# Mutating a minibinder against a Sphingorhabdus pyrophosphokinase

The target is 2-amino-4-hydroxy-6-hydroxymethyldihydropteridine pyrophosphokinase from Sphingorhabdus.

Target sequence: MTHATTQLYIIALGSNQYLPKYGGPDKILMRAAEILECDEIDVLSFSKIITSRAIGPSKRNYANAAALICTPLPPQKLLRHLKNTENLFGRKSRKGADIGQKWRSRPLDLDIITWSGGCFVGDSPSLIIPHPMMTNRDFVLGPAAQIAGKWRDPHSGFSISQIFFQKNRSKPLDQFGKGL

Starting binder sequence: MSESEDELEEKLERIEFVLDNLFLLLDSAKKKKEENGGKMSPKTAKAYQKVIKQYFEQLLEYLR

In silico complex, binder last:
Amino acid sequence: MTHATTQLYIIALGSNQYLPKYGGPDKILMRAAEILECDEIDVLSFSKIITSRAIGPSKRNYANAAALICTPLPPQKLLRHLKNTENLFGRKSRKGADIGQKWRSRPLDLDIITWSGGCFVGDSPSLIIPHPMMTNRDFVLGPAAQIAGKWRDPHSGFSISQIFFQKNRSKPLDQFGKGL
Amino acid sequence: MSESEDELEEKLERIEFVLDNLFLLLDSAKKKKEENGGKMSPKTAKAYQKVIKQYFEQLLEYLR
């Protein structure tokens, strides 16, 4: 059978770097979304980019977004594609770096968050879907809820929007304008 | 028979999964159109249509 079935994924995008070619973290994510779209991958929806100031000595801005994509690629082939995309942004994997610090300064992070096939566990390369940290990260849940909030987590049965709302229901929204 | 009940339950679970994905896609497409003033590029529209049709065909297969 040569007929490939189209898959859906939520992809999380993150950056906290500046690249002379592209600009700050938000511009890196915009460029990554453009490159991600190709003959085999359609980006159906792309969230607003959430930016925040880094806390700590670096003071670098951080940017996060999510994308809903469709593709015939199964999980591990998609992971390979995402790794290749990350490398285009100067991951410094081994080429010009003969020191052991090159992989700590990655300009772009791409993660598979959810898959229309449900759960996936692979070990060559290692891949777990849904992403184990999905429910712990508001910077993943918020953007994902914006574009695909009805997506159900196969482990809990709750939608991404339900998970995100429950984590944030006790915040004092009425004290500070928009966050009232 | 319990084996026949297990086959039906498994089929119903697969149907529910397909319906959940269809609901997700329809909601996503609606939100996409609302953000763009009721417009969607032809390429994006074709991508949604292809995936929605694929899930609908899977649903029909399970109903045989």

Every structure and outcome here is a model's prediction, not an experimental finding.

## Trial 1: L25V, S28Q and K43D

With L25V, S28Q and K43D in place, the target is predicted to be engaged far worse than by the parent, meaning the best design so far. In the parent's first helix, L25 rests on target L8 and S28 grazes target S45, L68 and I147. In its second, K43 forms a salt bridge with target E37.

The variant has no reliable placement. Aspartate may repel target E37 and valine may fall short of target L8, but the effects cannot be separated. The starting design remains the parent.

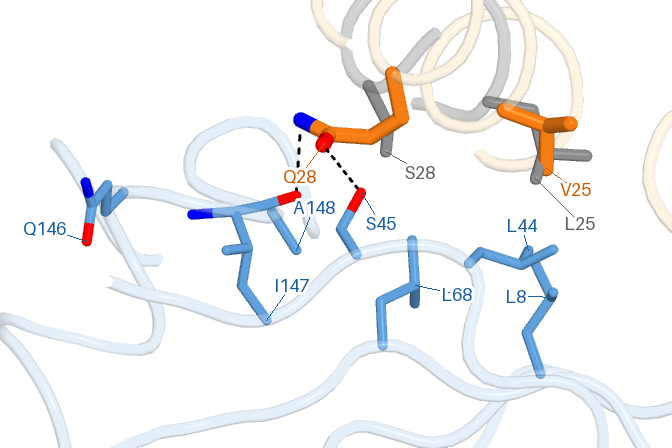
Binder S28Q and L25V near target L8, S45, L68 and I147, with old side chains gray, new ones orange and target residues blue. Dashes in these pictures mark polar contacts in a single prediction; the text counts only contacts that most of the models share.

## Trial 2: F23L and D27P

According to the prediction, the F23L and D27P variant binds far worse than the parent. Binder F23 only brushes target K150, whereas D27 lies against that lysine and pairs with its charge. No dependable complex emerges for the variant. Proline removes the charge and lacks the amide hydrogen a helix needs, making it the likelier culprit. Both mutations are dropped.

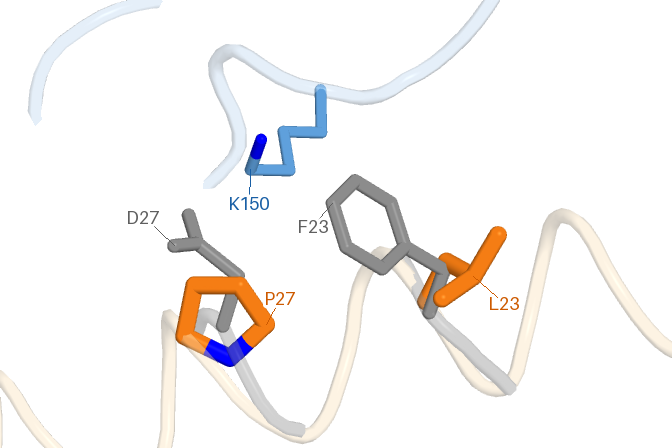
Binder D27P and F23L beside target K150.

## Trial 3: F23E, K31L and Y48M

The binder with F23E, K31L and Y48M is expected to bind far less avidly than the parent. Binder F23 and K31 hardly reach the target, while Y48 leans on target L44. Losing that ring may matter most, although the variant's position is too uncertain to show new contacts. The parent stays.

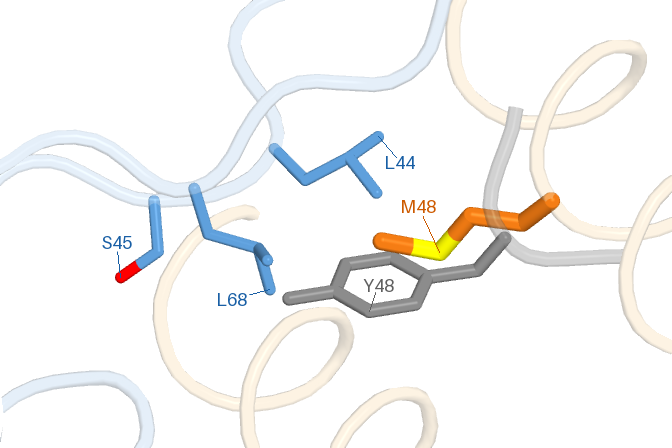
Binder Y48M near target L44, S45 and L68.

## Trial 4: N21R, F23K and L24D

With N21R, F23K and L24D in place, predicted binding falls. Binder R21 now reaches target L8 and W151, and K23 lies against target K150. Binder L24 nestles among target A148, K150 and W151; D24 gives up packing on the tryptophan and hydrogen bonds to the K150 and W151 backbone.

Elsewhere, binder D27, V51 and Q54 lose some packing. The new contacts may not repay the cost of putting a charge in a largely nonpolar site. Nothing is kept.

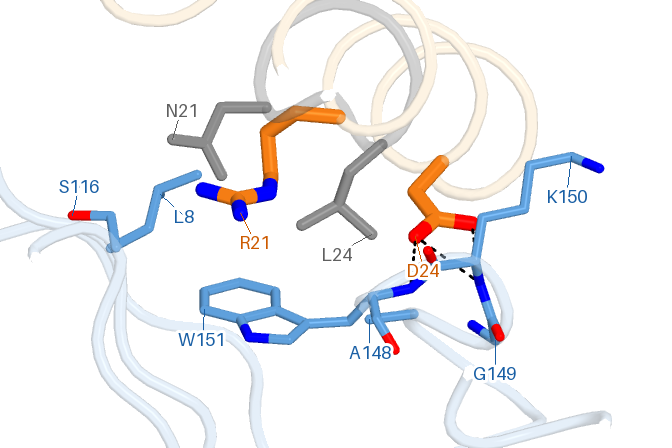
Binder L24D and N21R among target L8, S116, A148, K150 and W151.

## Trial 5: S28T and V51M

The S28T and V51M variant is modelled as a tighter binder than the parent. Where binder S28 scarcely makes contact, T28 sits against target L68 and hydrogen bonds to the backbone of target I147. Threonine's extra methyl plausibly adds packing while preserving a hydroxyl. Binder M51 covers the same target residues as V51: T6, L8 and C70. Either mutation could be responsible, and both enter the new parent.

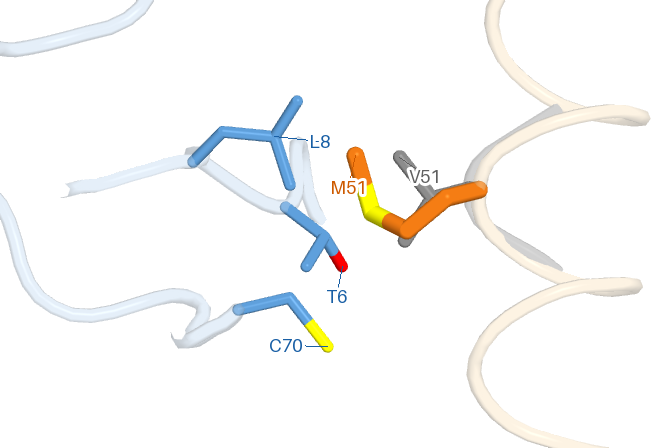
Binder V51M against target T6, L8 and C70.

## Trial 6: L24F, D27E and Y48H

With L24F, D27E and Y48H in place, predicted engagement of the target is far worse than the parent's. In the parent, L24 fits against target A148, K150 and W151, D27 touches target K150, and Y48 both packs against target L44 and hydrogen bonds to its backbone.

The variant cannot be placed with confidence. Phenylalanine may crowd its site, and the smaller, more polar histidine may cover target L44 poorly. The parent is unchanged.

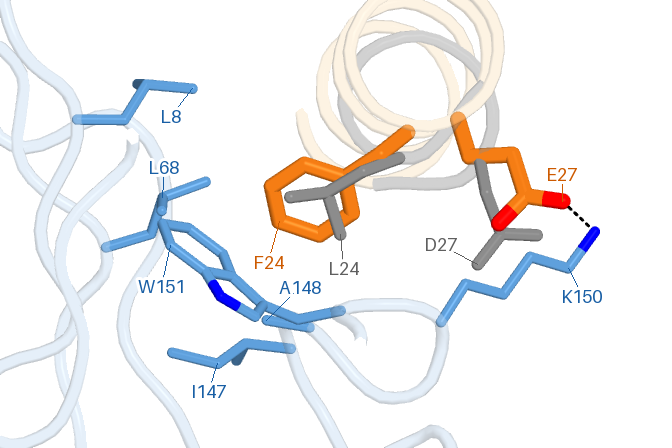
Binder L24F and D27E near target L68, A148, K150 and W151.

## Trial 7: F17L, L24I and T28R

The prediction has the F17L, L24I and T28R variant binding far worse than the parent. Binder position 17 shifts from target S116 to G117, and I24 keeps target W151 but loses A148 and K150. Binder R28 spreads over target S45, L68 and I147, exchanging threonine's backbone hydrogen bond for one to target Q146.

Binder N21 gains contact with target S116, while K43 loses a salt bridge the parent makes with target D42. A bulky arginine and a reshaped position 24 may seat the helix differently. All three mutations are discarded.

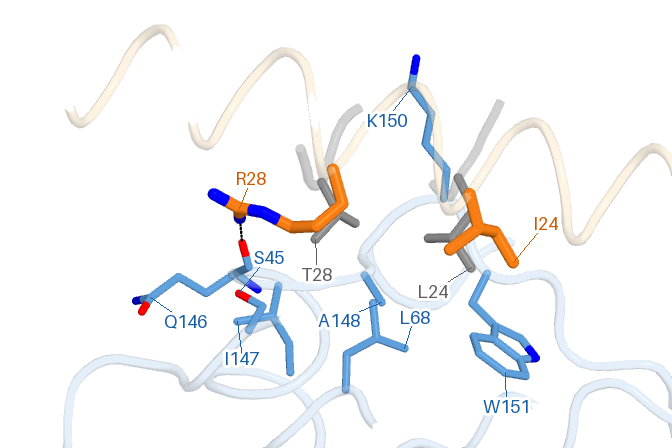
Binder T28R and L24I near target S45, L68, Q146, I147 and W151.

## Trial 8: F17V, D20N and K43R

The binder with F17V, D20N and K43R is expected to bind more avidly than the parent. Binder R43 preserves lysine's salt bridges to target E37 and D42, adding packing on E37 and hydrogen bonds to the backbone of target C38 and I41. Its guanidinium group can donate in several directions, which suits this acidic patch.

Meanwhile, binder V17 loses target S116, and N20 lies against target R152 without aspartate's salt bridge. Arginine is the most plausible source of the gain, though it is not tested alone. All three carry forward.

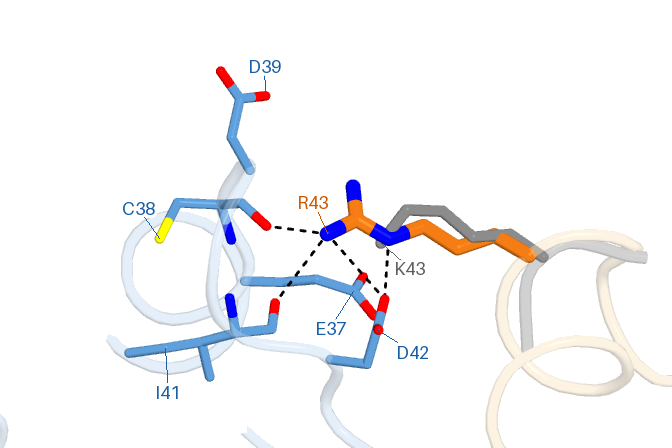
Binder K43R beside target E37, C38, I41 and D42.

## Trial 9: L24I, E35N and Y48H

With L24I, E35N and Y48H in place, computed binding falls sharply. Binder I24 again loses target A148 and K150, resting on L68 and W151. Binder H48 only skims target L44 and lacks tyrosine's backbone hydrogen bond. Position 35 makes no lasting contact in either form, so suspicion falls on the other two. The parent stands.

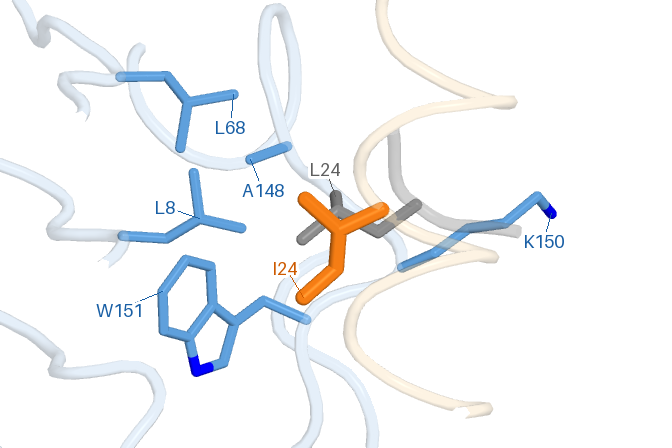
Binder L24I among target L68, A148, K150 and W151.

## Trial 10: N21L, L24V and K31Q

The N21L, L24V and K31Q variant is predicted to bind more tightly than the parent. Binder L21 lies on target S116 and W151, where asparagine has no stable contact. Binder V24 retains target A148, K150 and W151, suggesting that isoleucine's difficulty is its particular shape rather than branching near the backbone.

Binder Q31 turns a glancing contact into a hydrogen bond to the backbone of target Q146. Binder N20 also gains hydrogen bonds to the target backbone at K150 and R152, while Y55 slips off target L8. The three mutations share the credit and form the new parent.

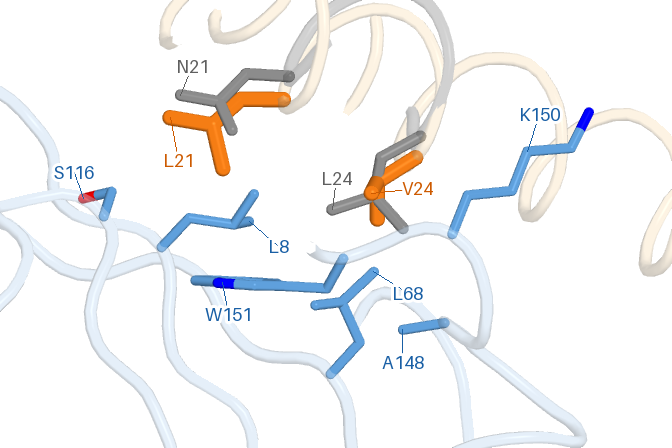
Binder L24V and N21L near target S116, A148, K150 and W151.

## Trial 11: L22A and Y55F

With L22A and Y55F in place, the target is predicted to be engaged about as well as by the parent. Binder position 22 stays out of contact. Binder F55 settles on target L8, which Y55 only brushes, but this nonpolar contact brings no evident advantage. Neither mutation is adopted.

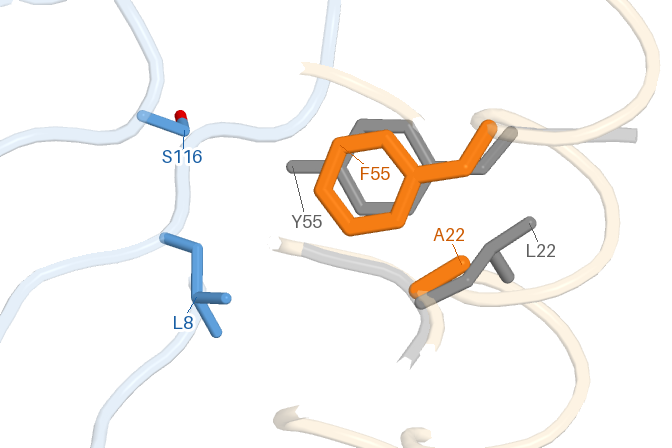
Binder Y55F and L22A, shown with target L8 and S116.

## Trial 12: N20D, K32Q and Y55D

According to the prediction, the N20D, K32Q and Y55D variant binds worse than the parent. Binder D20 trades asparagine's packing and backbone hydrogen bonds for a salt bridge with target R152. Binder Q32 gains a hydrogen bond to the backbone of target L44, while D55 loses tyrosine's faint contact with target L8 and S116. Replacing a ring with a charge near that leucine may be costly. The parent is retained.

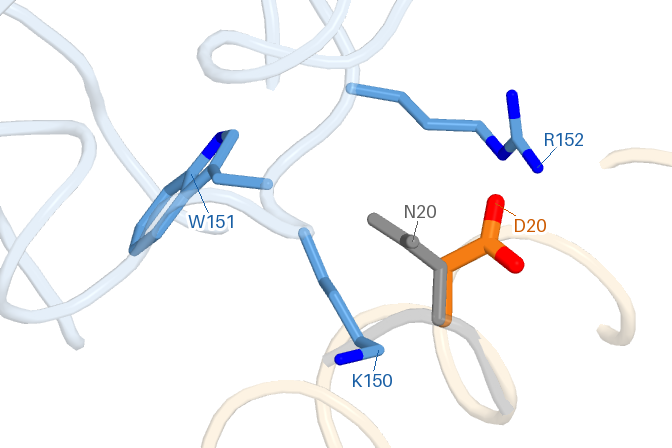
Binder N20D beside target K150, W151 and R152.

## Trial 13: K32V, L59A and L60A

The binder with K32V, L59A and L60A is expected to bind about as avidly as the parent. Binder V32 rests on target S45, which lysine merely grazes, and positions 59 and 60 have no persistent contact before or after. The added packing appears to count for little, and the mutations are set aside.

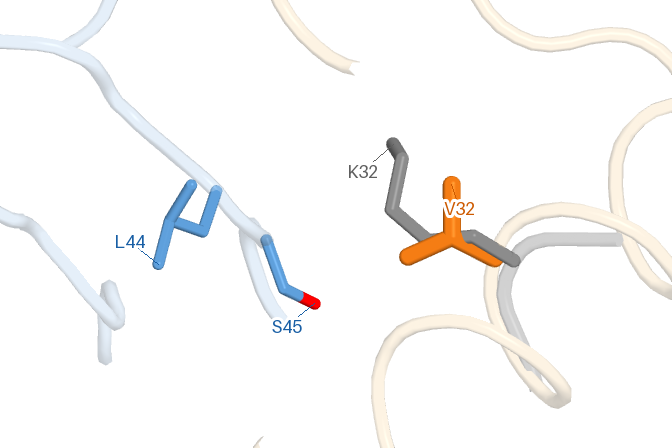
Binder K32V near target L44 and S45.

## Trial 14: F23E, T44R and F56L

With F23E, T44R and F56L in place, predicted binding stays roughly level. Marginal contacts become firmer: binder E23 forms a salt bridge with target K150, and binder R44 lies along target L44. Position 56 remains out of contact.

The bridge may add little because binder D27 already pairs with that lysine. Tolerance of F23E here also points toward Y48M or K31L in trial 3. The parent stays.

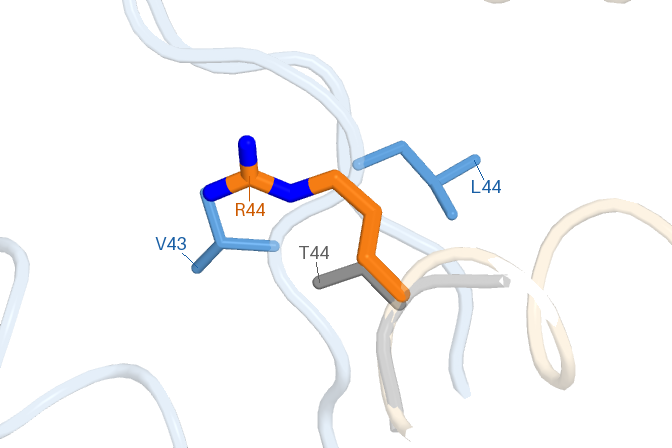
Binder T44R near target V43 and L44.

## Trial 15: Q31K, M51V and L59A

The Q31K, M51V and L59A variant is modelled as on par with the parent. Binder K31 loses the hydrogen bond to target Q146, V51 covers the same patch as methionine, and A59 stays clear of the target. Binder L21 and Y55 gain contact with target L8, and Y55 hydrogen bonds to target S116, perhaps compensating.

These reversions hint that S28T matters more in trial 5, and the mutations at 21 and 24 in trial 10. Nothing from this trial is kept.

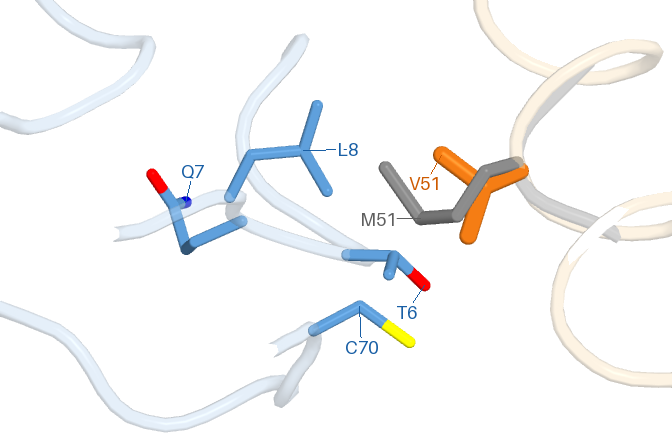
Binder M51V against target T6, L8 and C70.

## Trial 16: N20D, Q31K and Y48F

With N20D, Q31K and Y48F in place, computed engagement of the target about matches the parent's. All three positions lose hydrogen bonds to the target backbone. Binder D20 pairs with target R152, while D27 loses its salt bridge to target K150.

Binder F48 still covers target L44, suggesting that the ring matters more than the hydroxyl. Tolerance of N20D also makes Y55D a stronger suspect in trial 12, although K32Q is not excluded. The parent is unchanged.

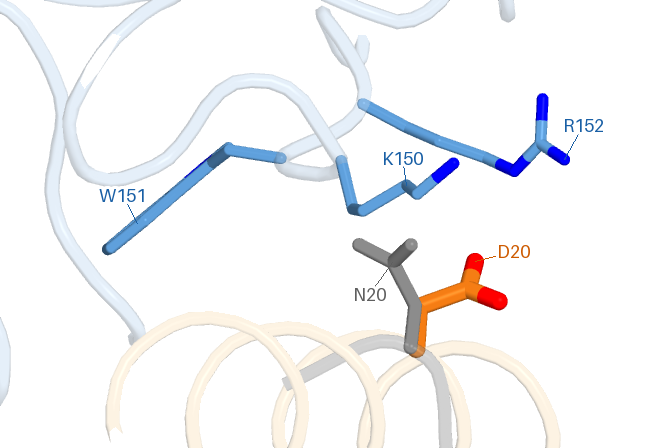
Binder N20D with target K150, W151 and R152.

## Trial 17: K50R and E57D

By the prediction, the K50R and E57D variant binds much as the parent does. Binder K50 hardly touches target T6, whereas R50 forms a salt bridge with target D42. Position 57 has no stable contact either way. Binder R43 already engages that aspartate, so another partner may be redundant. Neither mutation is kept.

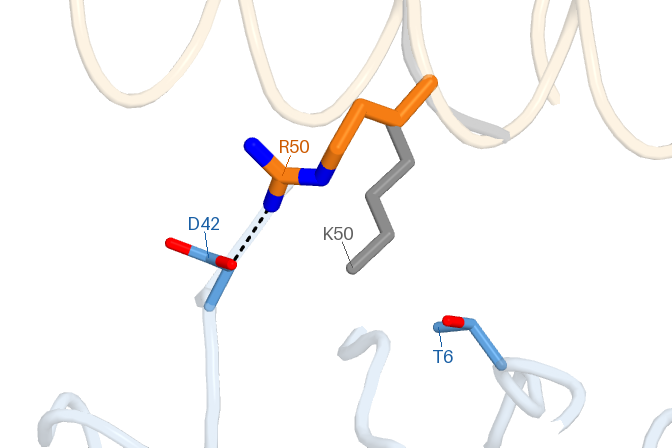
Binder K50R near target T6 and D42.

## The final design and what the target wants

The best design comes from trial 10 and is predicted to bind far better than the start, with a confidently modelled interface. It carries F17V, D20N, N21L, L24V, S28T, K31Q, K43R and V51M.

Final binder sequence: MSESEDELEEKLERIEVVLNLLFVLLDTAKQKKEENGGKMSPRTAKAYQKMIKQYFEQLLEYLR

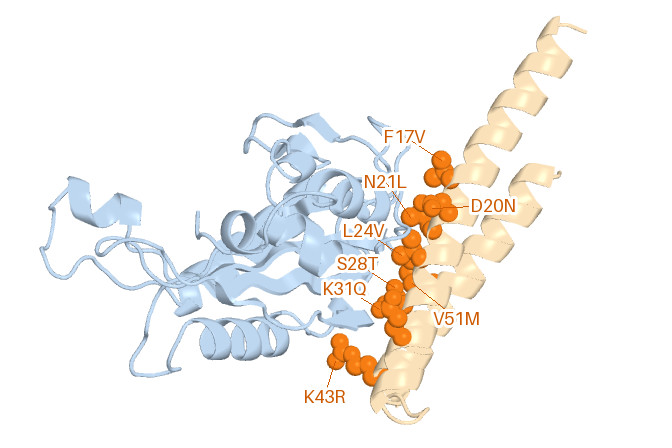
The final complex, with the target pale blue, the binder pale orange and side chains that differ from the start as orange spheres.

Because mutations come in groups, preferences at single positions are inferences. On the binder's first helix, the predictions favor leucine at 21 against target W151, and valine or leucine at 24 to span target A148, K150 and W151. They also favor keeping L25 on target L8, D27 beside target K150, and threonine at 28 against target L68 and the I147 backbone. Position 20 accepts asparagine or aspartate, and 31 glutamine or lysine.

On the second helix, they favor arginine at 43 for target E37 and D42, tyrosine or phenylalanine at 48 over target L44, and methionine or valine at 51 on target T6, L8 and C70. Binder A47 on target D42 and binder Q54 on target T5 and T6 complete the interface but are never varied.

The predictions argue against aspartate, phenylalanine or isoleucine at 24, proline at 27, long side chains at 28, aspartate at 43 or 55, and histidine or methionine at 48, all seen only in poorer variants. Extra contacts from binder positions 23, 32, 44 and 50 bring no clear predicted gain.